User: A phenylalanine sits on a helix at this site, not far from a set of valine-bearing strands. The protein is an HxlR family transcriptional regulator, and the binder is a 63-residue minibinder.

Target: MPVNGRPQTLQGCMAAMGAVQDALYVVGGKWKLPVIVALRENGPLRFNELQRSVRGISARVLSTELKQLELNGFLERSVDTGTPVVVEYRLTPYADTLSPVLGALREWGAMHREKIRGREPAASAAPADGPPADAGIGVPAL

Starting binder: SRALEVAEKIMKQPDPDIAAEAEINFDIAVDFLKEAEKGGPEAKEARRKAEKLFDYVEEILNQ

A model of the two together, with the target as the first chain:
């Protein structure tokens, strides 16, 4: 039905844009995916352990990101009120739905990095290499 | 109240990183207080948990 895979109606275009915007709200930004990856790699972590696992994040930013990730169902808190008190964060099963997204982002990011590296001003900028679909175009996406 | 006293300590904390860690745990204590205010058979335990979390927040503030 779509010609060349493009939406053929205004409603179709607006719906596709809305879905992309929802995804970016949830996984976009500098920190949300690194936080998720840290918890996937290390299991449950306390706040300061998580901060150390995500290089460069401030505690203020981490606090905000944790609230957002919890609101969207990707992680939850575990509170043990014994002695000592322990508060840990862990991924929920819902976080597994991001696995294909993380894979696609990793693949695309690696491809994009190779494109940018090929455009570095060093002597390696030979225009005749050819692959980017003639795109002969050095304009970065975004 | 205990909550107001602890909140004032957080607001006076000059280190924004310590304040942020304290604040996220303070919110947990408030959640336990809300559970306690509903009453019922779990209210005493929820109140106990809130007090433990307020103690924890104060530990964070003193680190």

How do they fit together?

Model: All structures and outcomes here come from computation, not from measured affinities. The binder's second helix runs past the target's helical residues F47, A59, R60, S63, L66 and K67 and on to strand residues R77, V79 and V87. Its third helix meets the target's T81, V85 and V87. Each round mutates the reference, meaning the best binder so far, and is compared with it.

User: Does Y56F make the binder bind the target better?

Model: Yes, predicted binding goes up, and Y56F enters the reference. Either ring, on the third helix, rests against the target's V85 and V87. The unchanged contacts don't explain the gain, though shedding a hydroxyl plausibly suits such nonpolar neighbors.

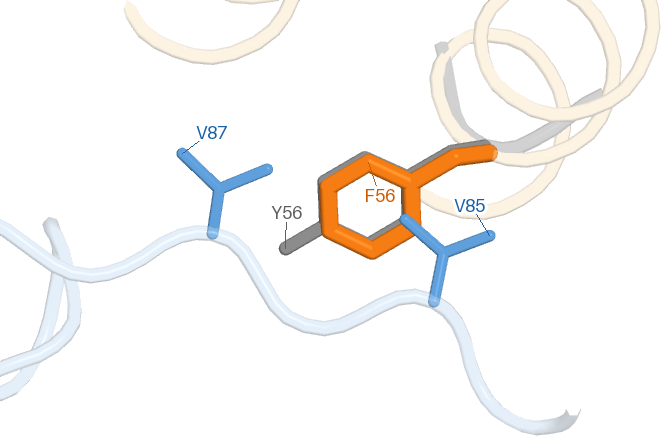
Y56F beside target V85 and V87, with the old side chain gray, the new one orange and target residues blue. Dashes in these pictures mark polar contacts in a single prediction; the discussion ignores those that don't recur across predictions.

User: Is binding impaired by D17E+K52L?

Model: Yes, it is predicted to be impaired. On the second helix, E17 adds hydrogen bonds to the target's Q51 and A59 backbone. On the third, K52 lies along target T81 and V85 and hydrogen-bonds to T83 and the G82 backbone, whereas leucine keeps only T81. That loss may outweigh the gain.

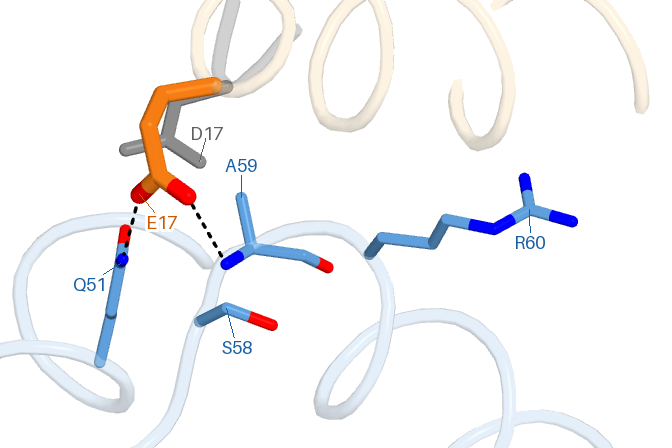
D17E with target Q51, S58, A59 and R60.

User: What's the binding verdict on R48Q+K52D?

Model: Unfavorable: weaker predicted binding. Position 48, on the third helix, loses its hydrogen bond to the target's T81, and D52 touches only T81. Both shorter side chains seem to reach this loop poorly.

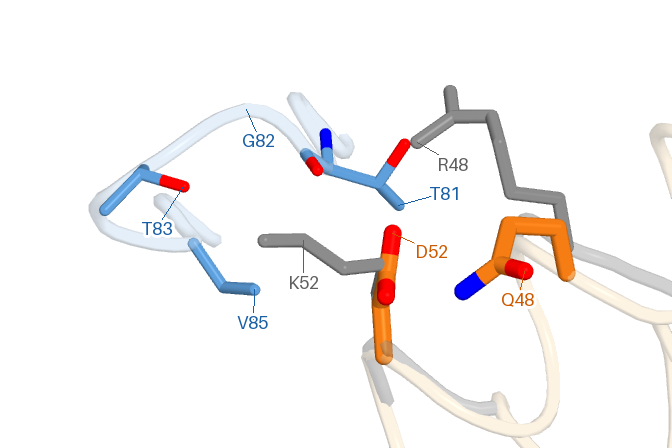
R48Q+K52D with target T81, G82, T83 and V85.

User: Does D27N+K49I improve binding?

Model: No, predicted binding is far worse. In the reference, D27 on the second helix forms a salt bridge with the target's K67, and K49 on the third leans on target T81. Asparagine lacks the charge for that bridge, but the mutant cannot be placed reliably, so the cause is uncertain.

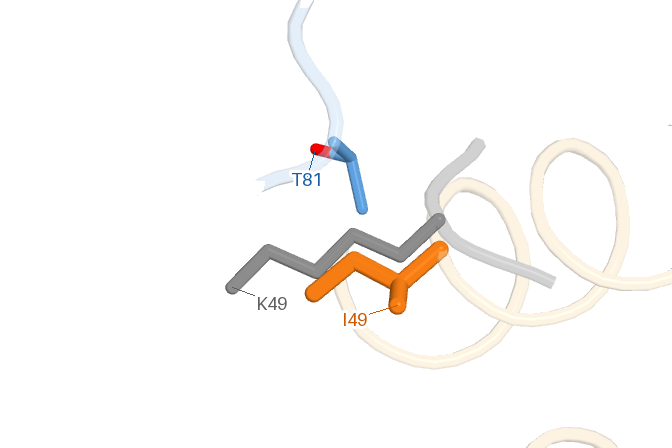
K49I beside target T81.

User: Does binding suffer with I24F+F32K?

Model: Yes, severely in the prediction. Both sit on the second helix, I24 nestling among the target's F47, S63 and L66, and F32 covering target V79. A ring might crowd the first spot and a charge might suit the second badly, but there is no trustworthy bound structure to check.

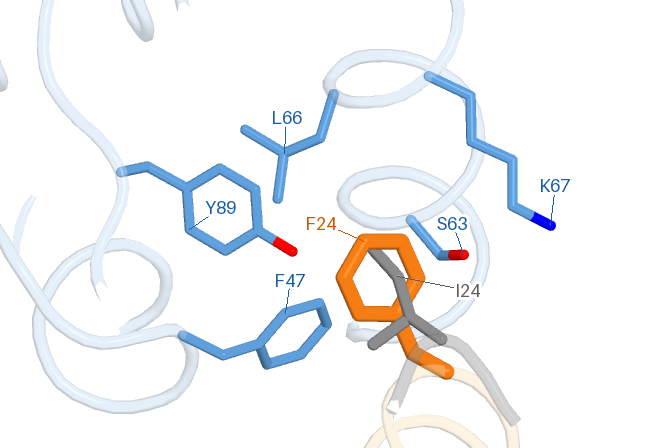
I24F among target F47, S63, L66, K67 and Y89.

User: What's the verdict on I24Q+I28V?

Model: Unfavorable: much weaker predicted binding. Q24 hydrogen-bonds to the target's S63 and Y89 but leaves L66. One helical turn along, I28 spans target R77, V79 and V87, and valine falls short of V87. The new polar bonds apparently cannot replace the nonpolar contact lost.

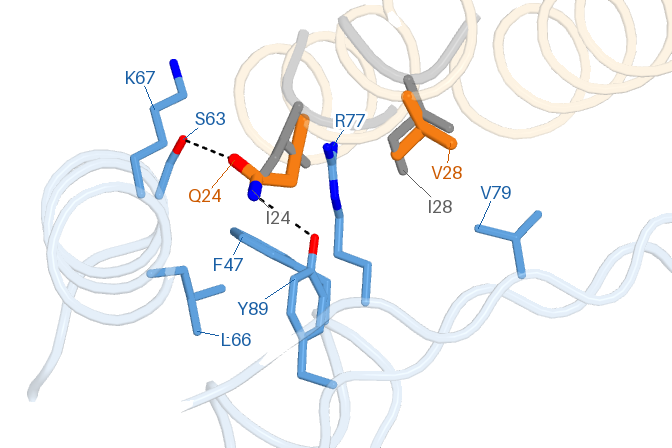
I24Q+I28V with target F47, S63, L66, K67, R77, V79 and Y89.

User: Does A20I+E21Q make it bind better?

Model: No, predicted binding stays about the same, so the reference stands. These second-helix positions keep their target partners, A59 and R60 for 20 and F47 for 21. Binder I24 slips off target S63 and L66 and D27 loses its salt bridge, so any benefit may be offset.

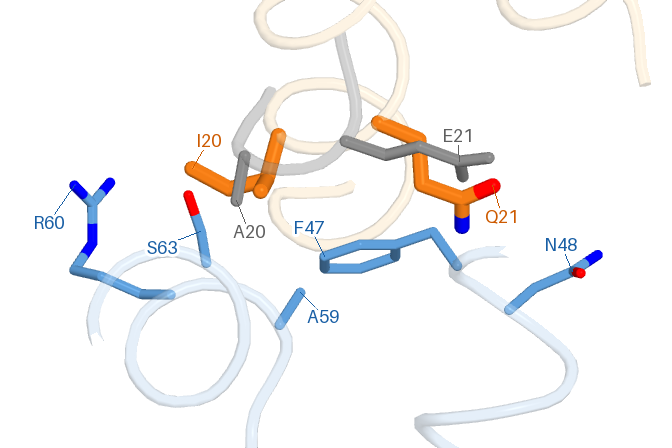
A20I+E21Q with target F47, N48, A59, R60 and S63.

User: Is binding impaired by I28V+F56L?

Model: Yes, the predicted loss is large. V28 keeps only the target's R77, L56 keeps only V85, and neither reaches V87. Shrinking both probably leaves the valine patch poorly covered.

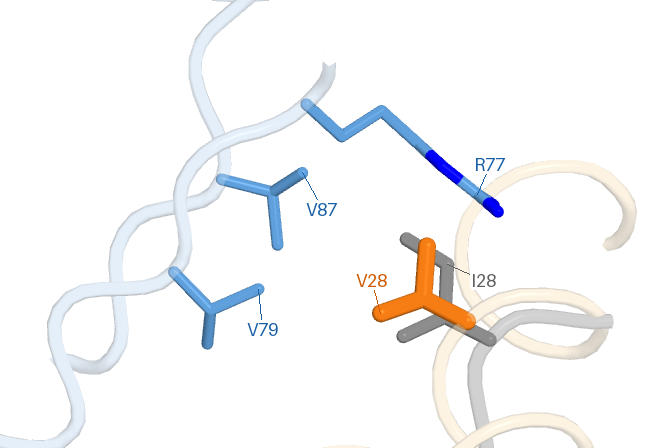
I28V with target R77, V79 and V87.

User: How does binding fare with A20Y+K52Q?

Model: Unfavorably: it is predicted to be far weaker. Tyrosine adds bulk where alanine sits against the target's A59 and R60, and glutamine replaces the lysine bonded to the target's G82 and T83. The mutant has no dependable modelled placement, so neither can be singled out.

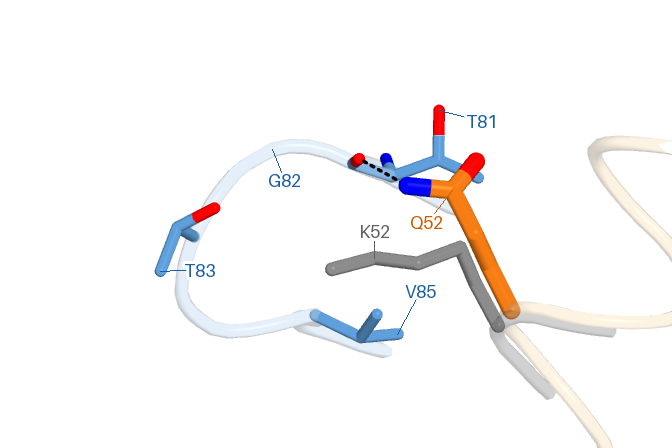
K52Q with target T81, G82, T83 and V85.

User: Does K52T help binding?

Model: No, it is predicted to bind worse. Threonine keeps the target's T81 but loses V85 and the hydrogen bonds to G82 and T83, while binder F56 leaves target V87. This lone mutation suggests that lysine's length and charged tip suit the loop.

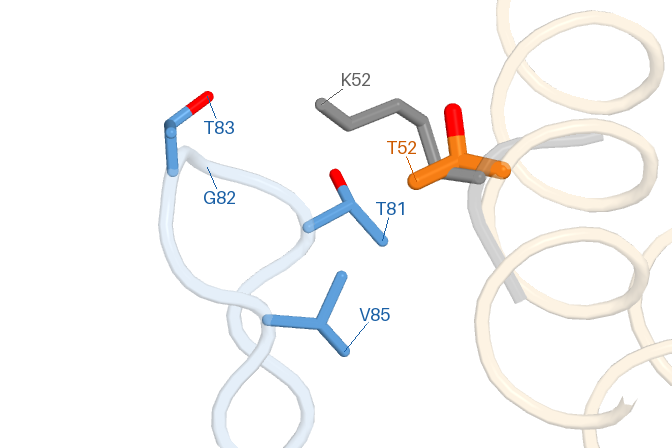
K52T with target T81, G82, T83 and V85.

User: Is binding impaired by I24L+I28F?

Model: Not at all; predicted binding is enhanced, and both join the reference. L24 keeps the target's F47, S63 and L66, adds K67 and Y89, and makes a backbone hydrogen bond with R77. F28 adds target S78 to R77, V79 and V87. Fuller nonpolar contact seems to outweigh losses elsewhere, including binder D27's salt bridge.

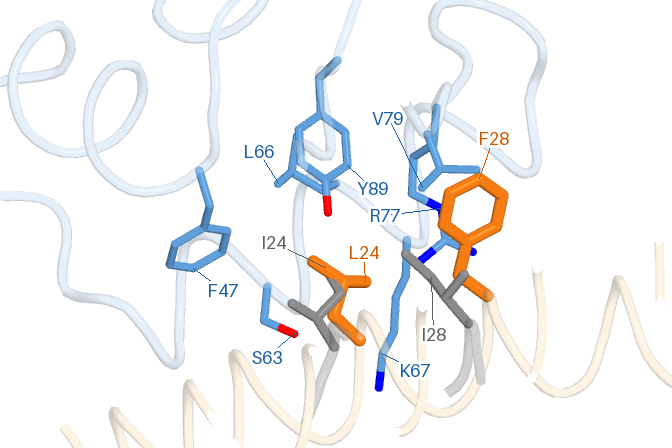
I24L+I28F with target F47, S63, L66, K67, R77, V79 and Y89.

User: What's the binding verdict on F28I?

Model: Unfavorable: weaker predicted binding. Isoleucine gives up the target's S78, and binder L24 loses target L66 and Y89. This reversal shows that the ring itself contributes, perhaps partly by keeping L24 seated.

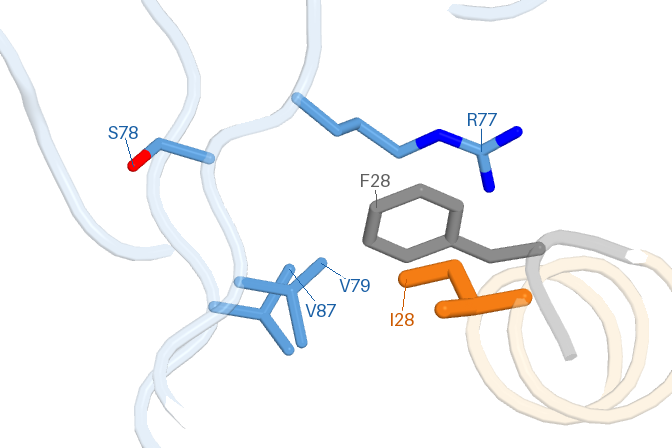
F28I with target R77, S78, V79 and V87.

User: Does A20G+F28L strengthen binding?

Model: No, predicted binding drops. Glycine loses the target's R60 and only grazes S63, where alanine makes a backbone hydrogen bond. L28, like isoleucine, misses target S78. The missing ring may matter again, as may glycine's tendency to loosen helices.

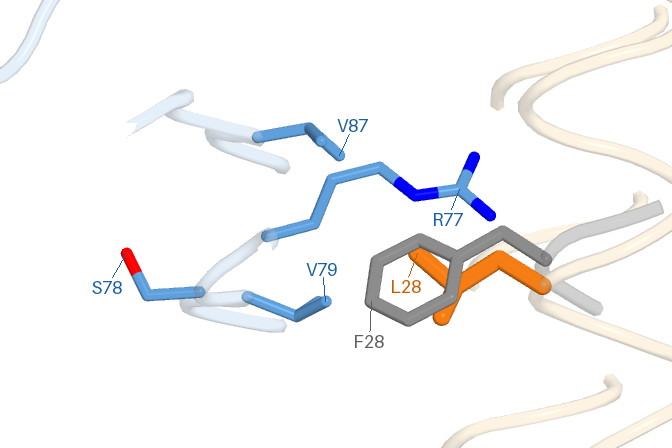
F28L with target R77, S78, V79 and V87.

User: Does E21Q+E23Q hurt binding?

Model: Not at all; it is predicted to improve, and both are carried forward. Q21 stays against the target's F47 and gains a backbone hydrogen bond with S63. On the same helix, position 23 gives up a salt bridge with target K67 and has no lasting contact, while binder D27 regains that lysine. Removing two negative charges may relieve crowding among the binder's acids, though each mutation's share is unknown.

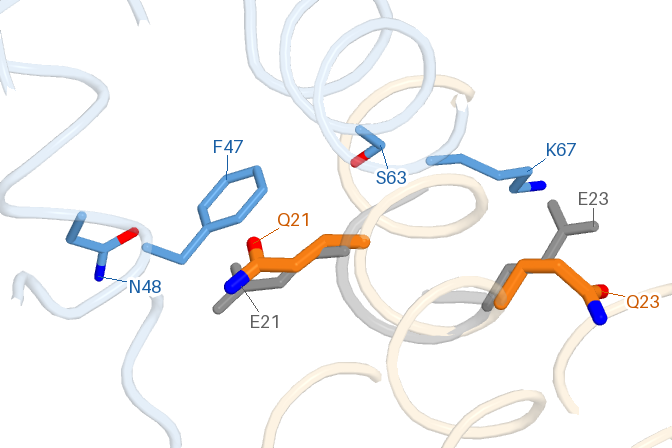
E21Q+E23Q with target F47, N48, S63 and K67.

User: What's the verdict on L24A?

Model: Unfavorable: far weaker predicted binding. Alanine keeps only the target's F47, losing S63, L66, K67 and the backbone bond with R77. A methyl group probably leaves a hollow in the middle of the interface.

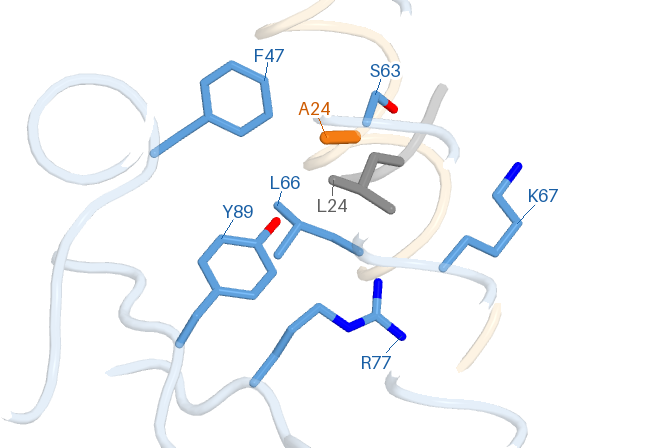
L24A among target F47, S63, L66, K67, R77 and Y89.

User: Does L24Q make it bind better?

Model: No, predicted binding is much worse. Glutamine keeps the target's F47 and the R77 bond and hydrogen-bonds to S63 and Y89, but loses L66 and K67. Since it is close to leucine in size, this spot appears to need nonpolar character as well as volume.

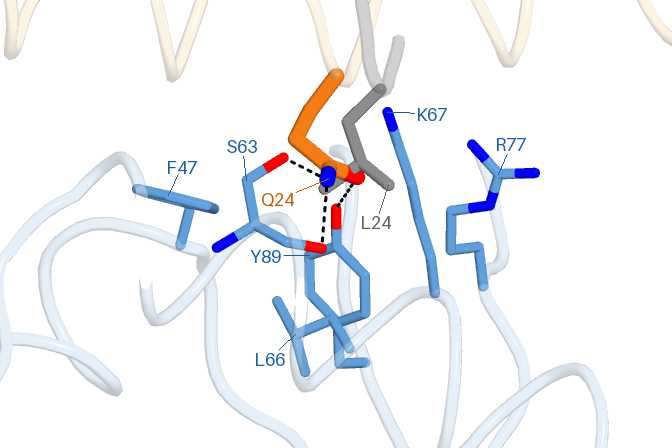
L24Q among target F47, S63, L66, K67, R77 and Y89.

User: Is binding impaired by N25T+R47L?

Model: No, it is preserved in the prediction, and the reference stays. N25, on the second helix, merely brushes the target's R77, V87 and Y89, and threonine brushes only R77. The binder's position 47, on the third helix, has no consistent target contact either way, so little seems to be at stake.

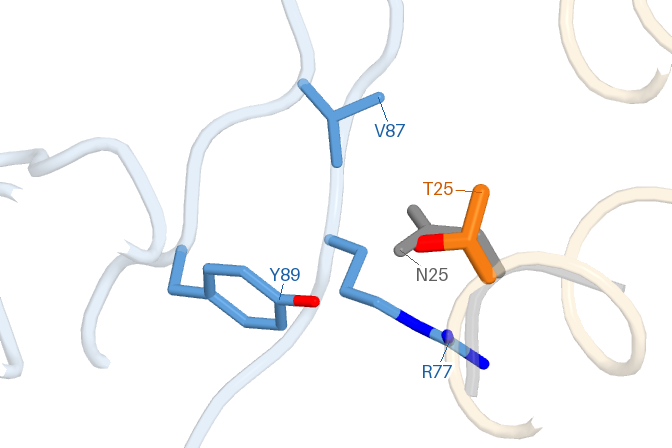
N25T near target R77, V87 and Y89.

User: And the verdict on N25T alone?

Model: Indifferent: no real change in predicted binding, and it isn't kept. Threonine again just skims the target's R77, while binder A20 regains its backbone bond with target S63. Position 25 looks peripheral.

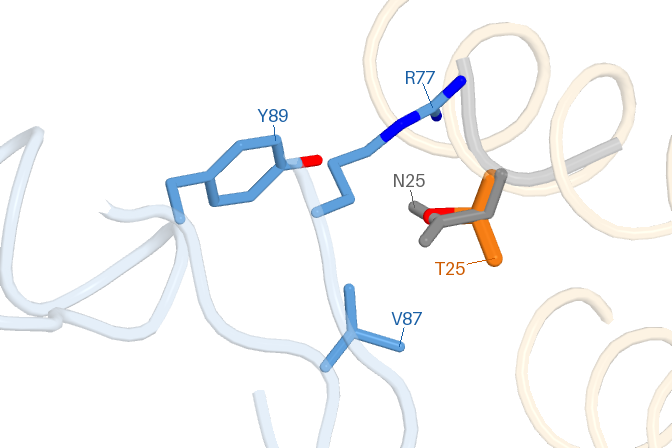
N25T on its own, near target R77, V87 and Y89.

User: Does D27E+F28V improve binding?

Model: No, it is predicted to bind far worse. E27 retains the salt bridge with the target's K67, but V28 loses S78 and V87, and binder L24 comes away from target L66. The smaller residue at 28 is the likelier cause, though it isn't isolated here.

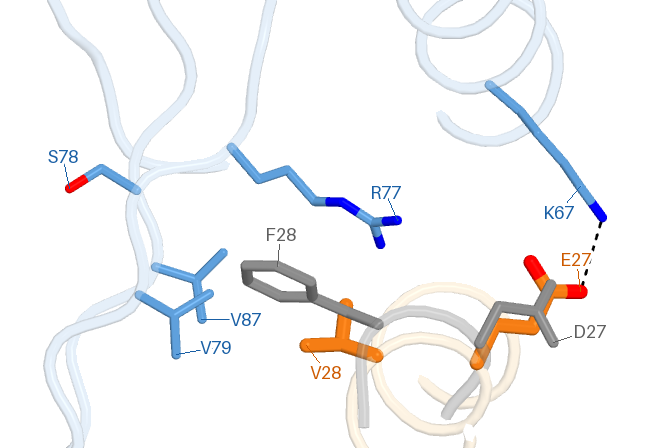
D27E+F28V with target K67, R77, S78, V79 and V87.

User: Which design comes out best overall?

Model: The one carrying E21Q+E23Q+I24L+I28F+Y56F. Its interface is modelled confidently, and its predicted binding is far better than the starting binder's.

Final binder: SRALEVAEKIMKQPDPDIAAQAQLNFDFAVDFLKEAEKGGPEAKEARRKAEKLFDFVEEILNQ

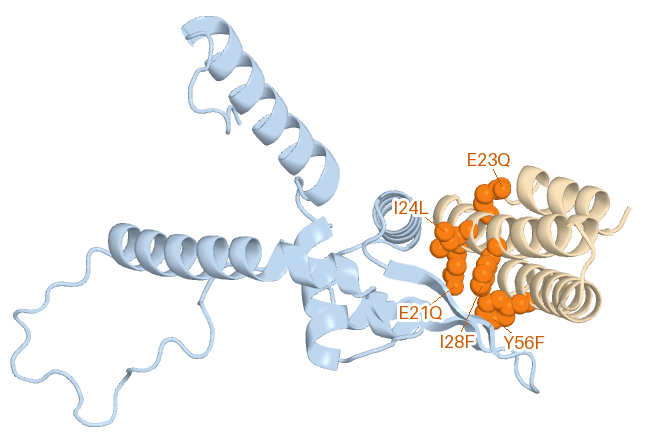
The final complex, target pale blue and binder pale orange, with side chains that differ from the start as orange spheres.

User: So what does this target want from a binder?

Model: The predictions favor a well-filled nonpolar center: leucine at binder position 24 among the target's F47, S63, L66 and K67, phenylalanine at 28 across target R77, S78, V79 and V87, and phenylalanine rather than tyrosine at 56 against target V85 and V87. Binder F32 and L53 also cover target V79.

Around that center, they favor lysine at 52 along the target's T81 and V85, and glutamines at 21 and 23 taken together. The best design also keeps binder D27 paired with target K67, and binder R48 and K49 against target T81, though these are only ever mutated alongside other positions. Binder positions 25 and 47 tolerate the changes tried.

The predictions disfavor alanine or glutamine at 24, smaller aliphatic residues at 28 and shorter side chains at 52. Glycine or tyrosine at 20 and phenylalanine at 24 appear only in losing pairs, which calls for caution. Above all, they argue against trading nonpolar contact at the center for extra hydrogen bonds.